The target is a beta-glucanase from Bacillales, an enzyme that cleaves beta-glucan polysaccharides; the sequence may represent one domain of it. The binder is an 84-residue minibinder.

Target sequence: MRLALTSPSYNKFDCGENRSVQTYGYGLYEVRMKPAKNTGIVSSFFTYTGPTDGTPWDEIDIEFLGKDTTKVQFNYYTNGAGNHEKIVDLGFDAANAYHTYAFDWQPNSIKWYVDGQLKHTATNQIPTTPGKIMMNLWNGTGIDEWLGSYNGVNPLYAHYDWVRYTKK

Starting binder sequence: DAAEIQSQYIGQNDDGSIRVELTDSLGRAPAVNLPVVGDPILEDLAIDDQARSVRLRLRDEDDNIIVRLITLNDDGTLTVERLQ

The two are predicted to dock like this:
Amino acid sequence: MRLALTSPSYNKFDCGENRSVQTYGYGLYEVRMKPAKNTGIVSSFFTYTGPTDGTPWDEIDIEFLGKDTTKVQFNYYTNGAGNHEKIVDLGFDAANAYHTYAFDWQPNSIKWYVDGQLKHTATNQIPTTPGKIMMNLWNGTGIDEWLGSYNGVNPLYAHYDWVRYTKK
Amino acid sequence: DAAEIQSQYIGQNDDGSIRVELTDSLGRAPAVNLPVVGDPILEDLAIDDQARSVRLRLRDEDDNIIVRLITLNDDGTLTVERLQ
Repeated sequence: MRLALTSPSYNKFDCGENRSVQTYGYGLYEVRMKPAKNTGIVSSFFTYTGPTDGTPWDEIDIEFLGKDTTKVQFNYYTNGAGNHEKIVDLGFDAANAYHTYAFDWQPNSIKWYVDGQLKHTATNQIPTTPGKIMMNLWNGTGIDEWLGSYNGVNPLYAHYDWVRYTKK
Repeated sequence: DAAEIQSQYIGQNDDGSIRVELTDSLGRAPAVNLPVVGDPILEDLAIDDQARSVRLRLRDEDDNIIVRLITLNDDGTLTVERLQ
């Protein structure tokens, strides 16, 4: 399975996105995926809720910056407060093979795993609001310092072998 | 109590078909395998825990559109509805 970044017309790009209809709370969130490798893009697996859902902004992230897919970024937002970024060196290029990425969301912690190995634990300002499960592939504009410049290469694909959610 | 979804799995089998597995609160893990051509694009995914269902939209490499609604029944079986 894959998400696509495509160009339906000259200088326009459609981003790939999937989201659940309903919200999910505490539990284990797992994905087996290969991100897209290209400057200026992001492949991700995350939970999200915000003001358009009638809630504060709460979010938990696994993000791959296409400029360097040898790293993964973990992050979260609680009531709109972010700045919890953790970049982890994978020891492999995520774009070259499927690997399993996960976060275990509990009332007092978030634990991120790569191939079943604990890589990061957060215990401060943990989100409490159930969110939608999200996967996306998008190109950035105006954020080149974070992503690099998107060069218009398309189609690009993020590959998702499987996704799984397990209640606490 | 009625069977509730404990775990939802959507993945690709080695033969390329798409597996949907809904593990219930009683430990049953009924699954369906959806035939597709090649490596499909996942265009939409909607998981509805209250309805105990998964709806997915796939585009295969022959541009076939596959829309399925998979529902976990109380008896631990799956109902698969073809929406397109």

The site consists of exposed target strands and nearby loops. Strand 1 of the starting binder pairs through its backbone with the target's D161 to K167 segment, while strand 4 and its flanking loops reach target M1, R2, N18, V21, Q22 and Y24. All structures and effects described here are computed, not measured. Each trial mutates the parent, meaning the best design so far.

## Trial 1: I41G and A46M

With I41G and A46M in strand 4, predicted binding stays about the same. Binder I41 only grazes target R2, so glycine gives up little, and M46 rests against target V21 as alanine did. Elsewhere, binder Q8 gains contact with target Y24, while binder D39 loses hydrogen bonds to target R2 and H159. Neither mutation is kept.

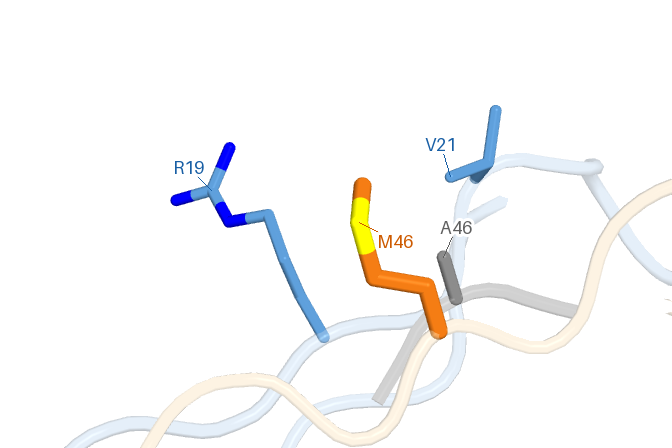
A46M beside target R19 and V21, with the old side chain in gray, the new one in orange and target residues in blue. Only one of the repeated predictions is pictured each time, with dashes for its possible hydrogen bonds; the discussion ignores those that don't recur across predictions.

## Trial 2: S7Q and D44A

S7Q in strand 1 and D44A in strand 4 leave modelled binding essentially as it was. Binder Q7 keeps serine's contacts with target T166 and reaches R164, but gives up a hydrogen bond to the target Y165 backbone. Binder position 44 stays at the fringe of target N18. Gains and losses may cancel, and the parent stands.

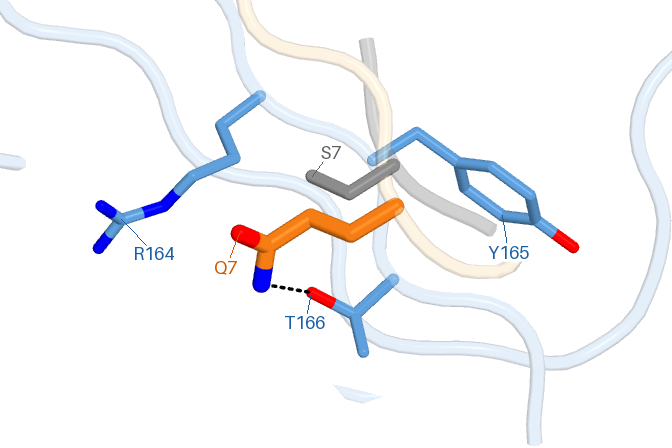
S7Q with target R164, Y165 and T166.

## Trial 3: P40K and D49R

Judged against the parent, the variant with loop mutations P40K and D49R has a far looser predicted hold, and no reliable placement on the target. In the parent, binder P40 pairs with the target R2 backbone, and binder D49 forms a salt bridge with target K167. Both mutations put positive charge near a positive target residue, so repulsion is a plausible cause. Both are dropped.

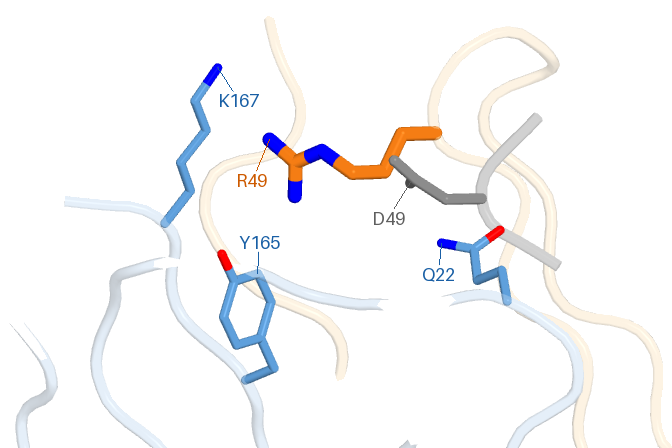
D49R with target Q22, Y165 and K167.

## Trial 4: Y9R and I41N

When Y9R and I41N are introduced, predicted binding goes down, and the position of the binder becomes uncertain. The parent's Y9, in strand 1, lies against target W162 and R164. Arginine would replace that ring with a like charge beside R164, although the polar substitution at binder position 41 may also contribute. The parent is retained.

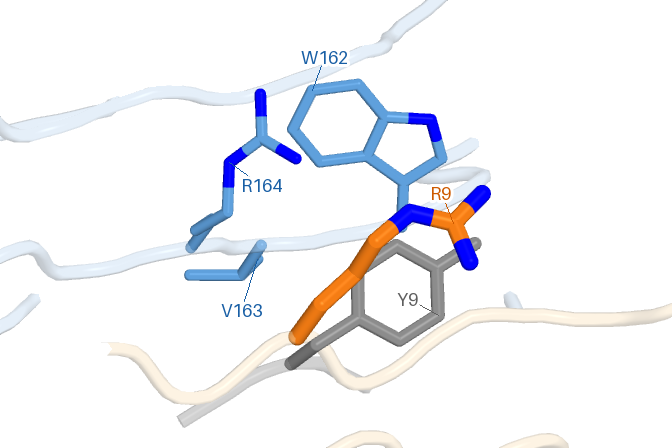
Y9R with target W162, V163 and R164.

## Trial 5: I5Q and I41W

The effect of I5Q and I41W is to reduce computed binding, with no dependable bound structure. Binder I5, in a loop, hydrogen-bonds to target K167 through its backbone, and binder I41 hardly meets target R2. These contacts do not explain the decline, and neither mutation is carried forward.

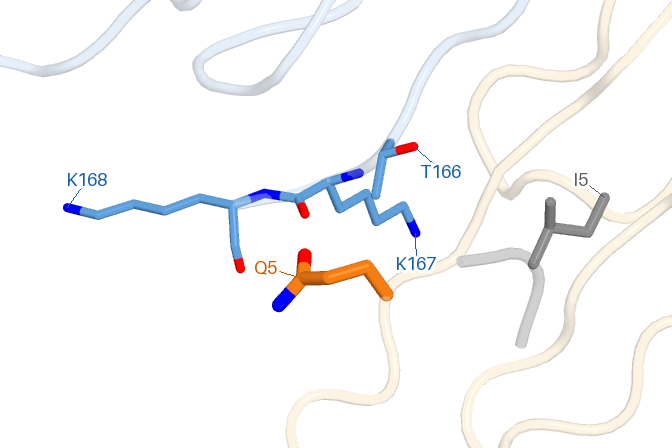
I5Q, with the variant laid onto the parent's pose, near target T166, K167 and K168.

## Trial 6: I5L and D49E

Relative to the parent, the variant with I5L and D49E has a predicted grip that is about equally firm. Binder L5 loses steady contact with the target. Binder E49 loses a backbone hydrogen bond to target Q22 but preserves the salt bridge with K167, suggesting that either acidic side chain can serve here. The parent is unchanged.

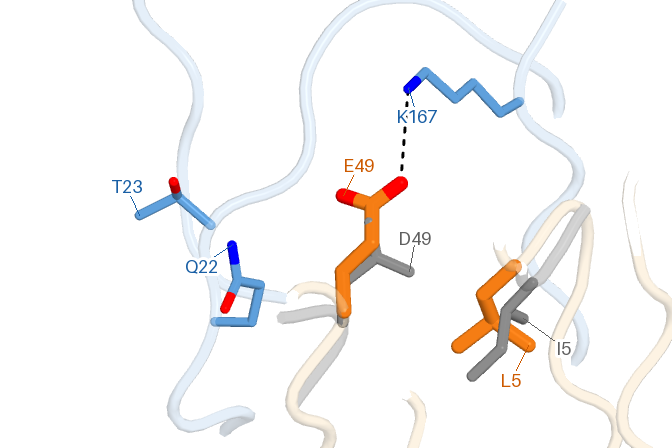
D49E and I5L with target Q22, T23 and K167.

## Trial 7: A46Y and I70V

With A46Y in strand 4 and I70V in strand 6, predicted binding goes up. Binder A46 touches target V21, whereas the larger tyrosine lies against Q22, offering a broad ring to the target loop. Binder position 70 has no steady target contact before or after. Tyrosine is thus the likelier contributor, though an indirect effect of valine is possible. This variant becomes the parent.

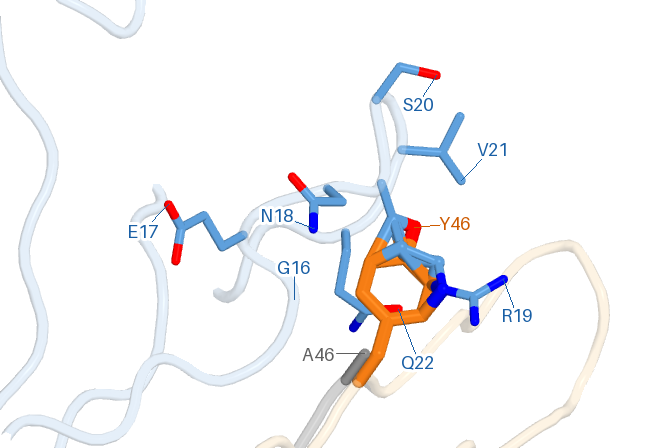
A46Y alongside the target segment from G16 to Q22.

## Trial 8: I10V and I47F

I10V in strand 1 and I47F in strand 4 strengthen modelled binding. Binder V10 keeps isoleucine's contact with target M1 and its backbone pairing with V163. Binder F47 still meets target Y24 but also reaches I133 and V163, and its backbone hydrogen bond moves from Q22 to Y24. The ring probably covers this hydrophobic patch more fully than isoleucine does. Both mutations are carried forward.

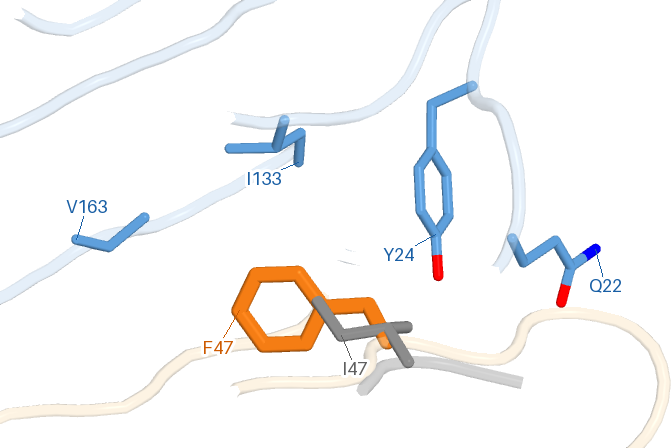
I47F with target Q22, Y24, I133 and V163.

## Trial 9: V10I and E61K

Compared with the parent, the variant with V10I and E61K is predicted to hold the target far more loosely. The restored binder I10 makes the same contacts as valine, although binder F47 loses touch with target V163. In a binder loop, E61K removes a salt bridge with target R2. That charge reversal is the more apparent explanation, but it is not tested alone. The variant is discarded.

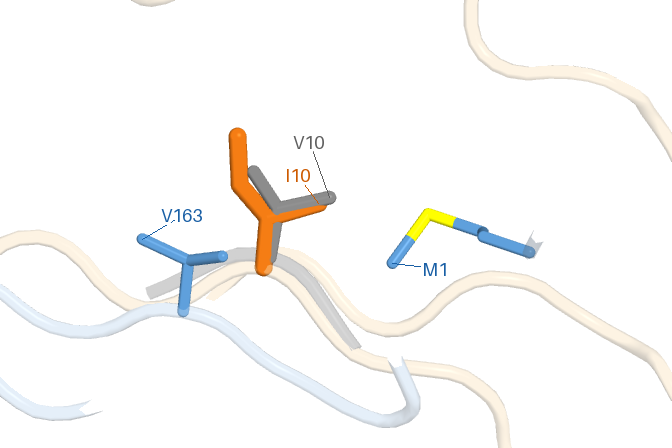
V10I with target M1 and V163.

## Trial 10: E43L and L45Y

When strand 4 receives E43L and L45Y, predicted binding falls steeply, and the binder cannot be placed with confidence. In the parent, binder E43 only brushes target E17 and N18, while the binder L45 backbone hydrogen-bonds to target N18 and S20. A bulkier, more polar side chain might disturb that pairing. The parent stays.

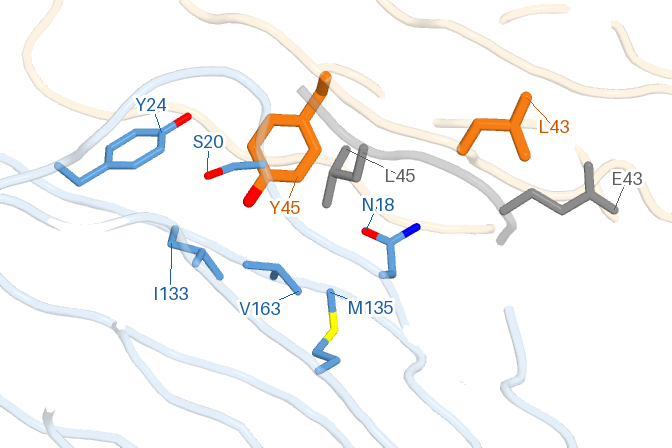
L45Y and E43L with target N18, S20, Y24, I133, M135 and V163.

## Trial 11: G11F and L45Q

G11F and L45Q sharply reduce computed binding and leave the bound arrangement unresolved. Binder G11, in strand 1, sits lightly against target M1, D161 and W162, where a ring may not fit. Glutamine, like tyrosine, adds a polar group at binder position 45. A preference for leucine would fit both trials, though each includes another mutation. Neither change is kept.

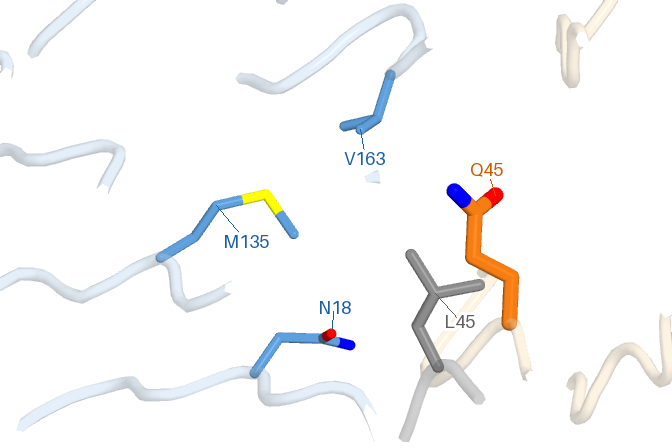
L45Q with target N18, M135 and V163.

## Trial 12: Q8Y and Y46W

Against the parent, the variant with Q8Y and Y46W has a far firmer predicted hold. Binder Y8 keeps the strand 1 backbone pairing with target Y165 and now also packs against that residue. Binder position 46 moves from target V21 and Q22 to C15, G16 and E17, where tryptophan's broad face may suit the exposed loop backbone.

Strand 4 also changes partners: binder L45 now pairs with the target backbone around C15 and meets F13, and binder I41 reaches target A4. The gain comes despite binder F47 losing contact with target V163. It cannot be divided between the mutations, and both enter the new parent.

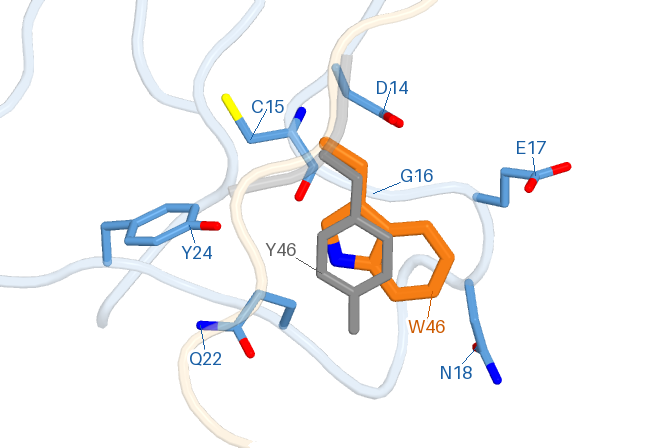
Y46W with target D14 to N18, Q22 and Y24.

## Trial 13: D39Y and F47W

With D39Y and F47W, predicted binding drops steeply. Binder Y39 adds hydrogen bonds to target Y98 and H159 but cannot form aspartate's salt bridge with R2. Binder W47 keeps touching target Y24 and I133 but loses phenylalanine's backbone bonds to C15 and Y24. Binder L45 also disengages from target F13 and C15. The added contacts apparently do not offset the lost charge pair and strand pairing, and the parent remains.

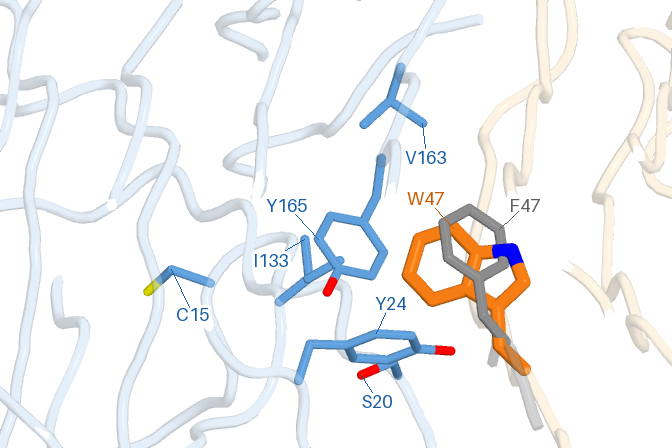
F47W with target C15, S20, Y24, I133, V163 and Y165.

## Trial 14: F47Y and D48Y

The effect of F47Y and D48Y is a large reduction in modelled binding, with a shift in the binder's position. Binder Y47 touches target I133 and Y165 but loses C15 and Y24, while binder position 48 remains peripheral. The binder D39 salt bridge with target R2 also disappears. The added hydroxyl may fit poorly where phenylalanine sits, although D48Y could share responsibility. Both are dropped.

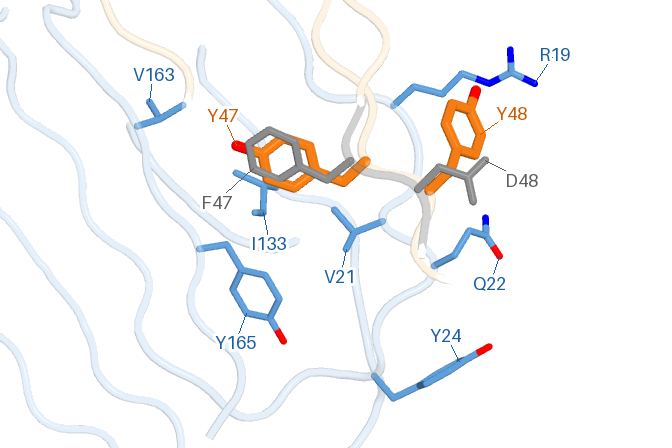
F47Y and D48Y with target R19, V21, Q22, Y24, I133, V163 and Y165.

## Trial 15: D44L and D48H

Judged against the parent, the variant with D44L and D48H has a looser predicted grip. Binder L44 only skims the target near F13, much as aspartate does, and binder H48 gains a hydrogen bond to target Q22. However, binder D39 loses its salt bridge, and binder I41 and L45 lose contact with target A4 and F13, respectively. These indirect losses may outweigh the new bond. The parent is retained.

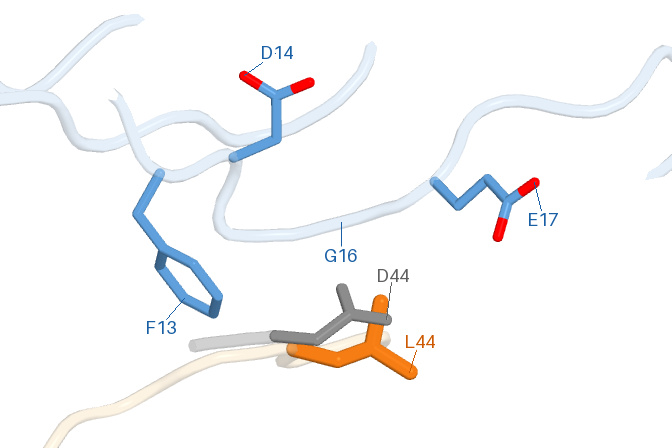
D44L with target F13, D14, G16 and E17.

## Trial 16: P40V and W46S

When P40V and W46S are introduced, predicted binding goes down. Binder V40 loses proline's backbone pairing with target R2, and neighboring D39 loses a backbone bond to the same residue. Binder S46 makes only glancing contact with the target C15 to E17 stretch that tryptophan covers. Either loss could account for the decline, and neither mutation is kept.

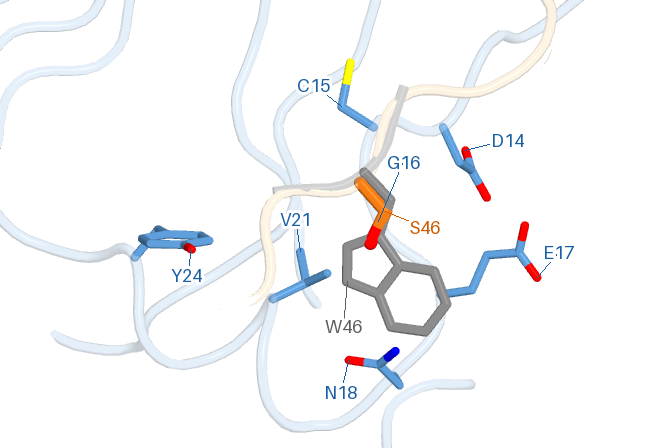
W46S with target D14 to N18, V21 and Y24.

## Trial 17: Y9L and F47G

Y9L and F47G greatly weaken computed binding, and the binder shifts on the target. Binder L9 still lies against target W162 and R164. Binder G47 keeps a backbone hydrogen bond to target Y24 but has no side chain to cover C15, Y24 and I133. Uncovering that patch is the likelier cause, and the parent stands.

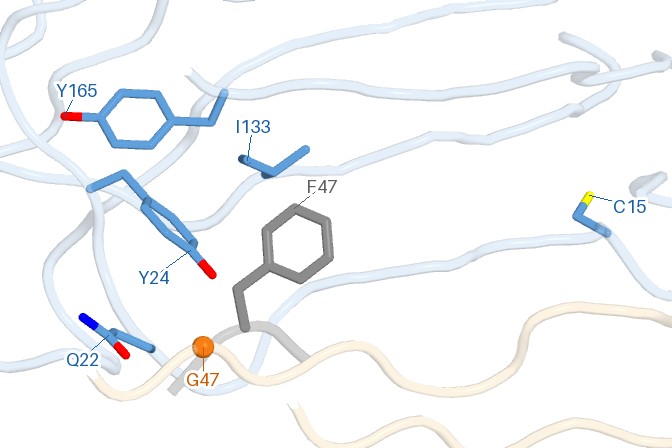
F47G with target C15, Q22, Y24, I133 and Y165.

## What the predictions favor

The best design is the trial 12 variant, which differs from the start by Q8Y, I10V, A46W, I47F and I70V. Its predicted binding is far stronger, and its interface is modelled with confidence.

Final binder sequence: DAAEIQSYYVGQNDDGSIRVELTDSLGRAPAVNLPVVGDPILEDLWFDDQARSVRLRLRDEDDNIIVRLVTLNDDGTLTVERLQ

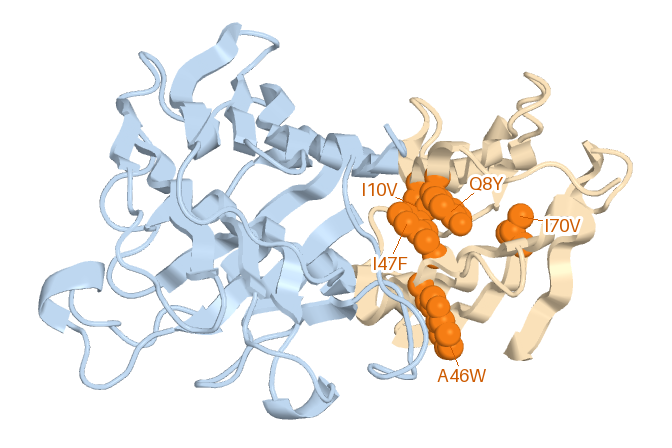
The whole final complex, with the target in pale blue, the binder in pale orange and side chains that differ from the start as orange spheres.

The predictions favor a binder that pairs its backbone with the target in two regions: strand 1 along target D161 to K167, and residues 40 to 47 along target R2 and D14 to G16. Because all mutations were tested in pairs, individual side-chain preferences remain inferences.

On strand 1, the favored residues are tyrosine at position 8 against target Y165, tyrosine at 9 against target W162 and R164, and valine at 10 against target M1. On strand 4, they are leucine at 45 against target F13, a large aromatic at 46 over target C15 to E17, and phenylalanine at 47 against target C15, Y24 and I133. Acidic residues at binder positions 39 and 61 complement target R2, and one at 49 complements target K167.

The predictions argue against positive charges near target R2, R164 or K167, and against replacing binder G11, P40 or L45 with the residues tried. Binder position 47 appears especially selective, since variants with tryptophan, tyrosine or glycine there all fare far worse. New peripheral contacts are best avoided when they come at the cost of strand pairing or the salt bridges to target R2.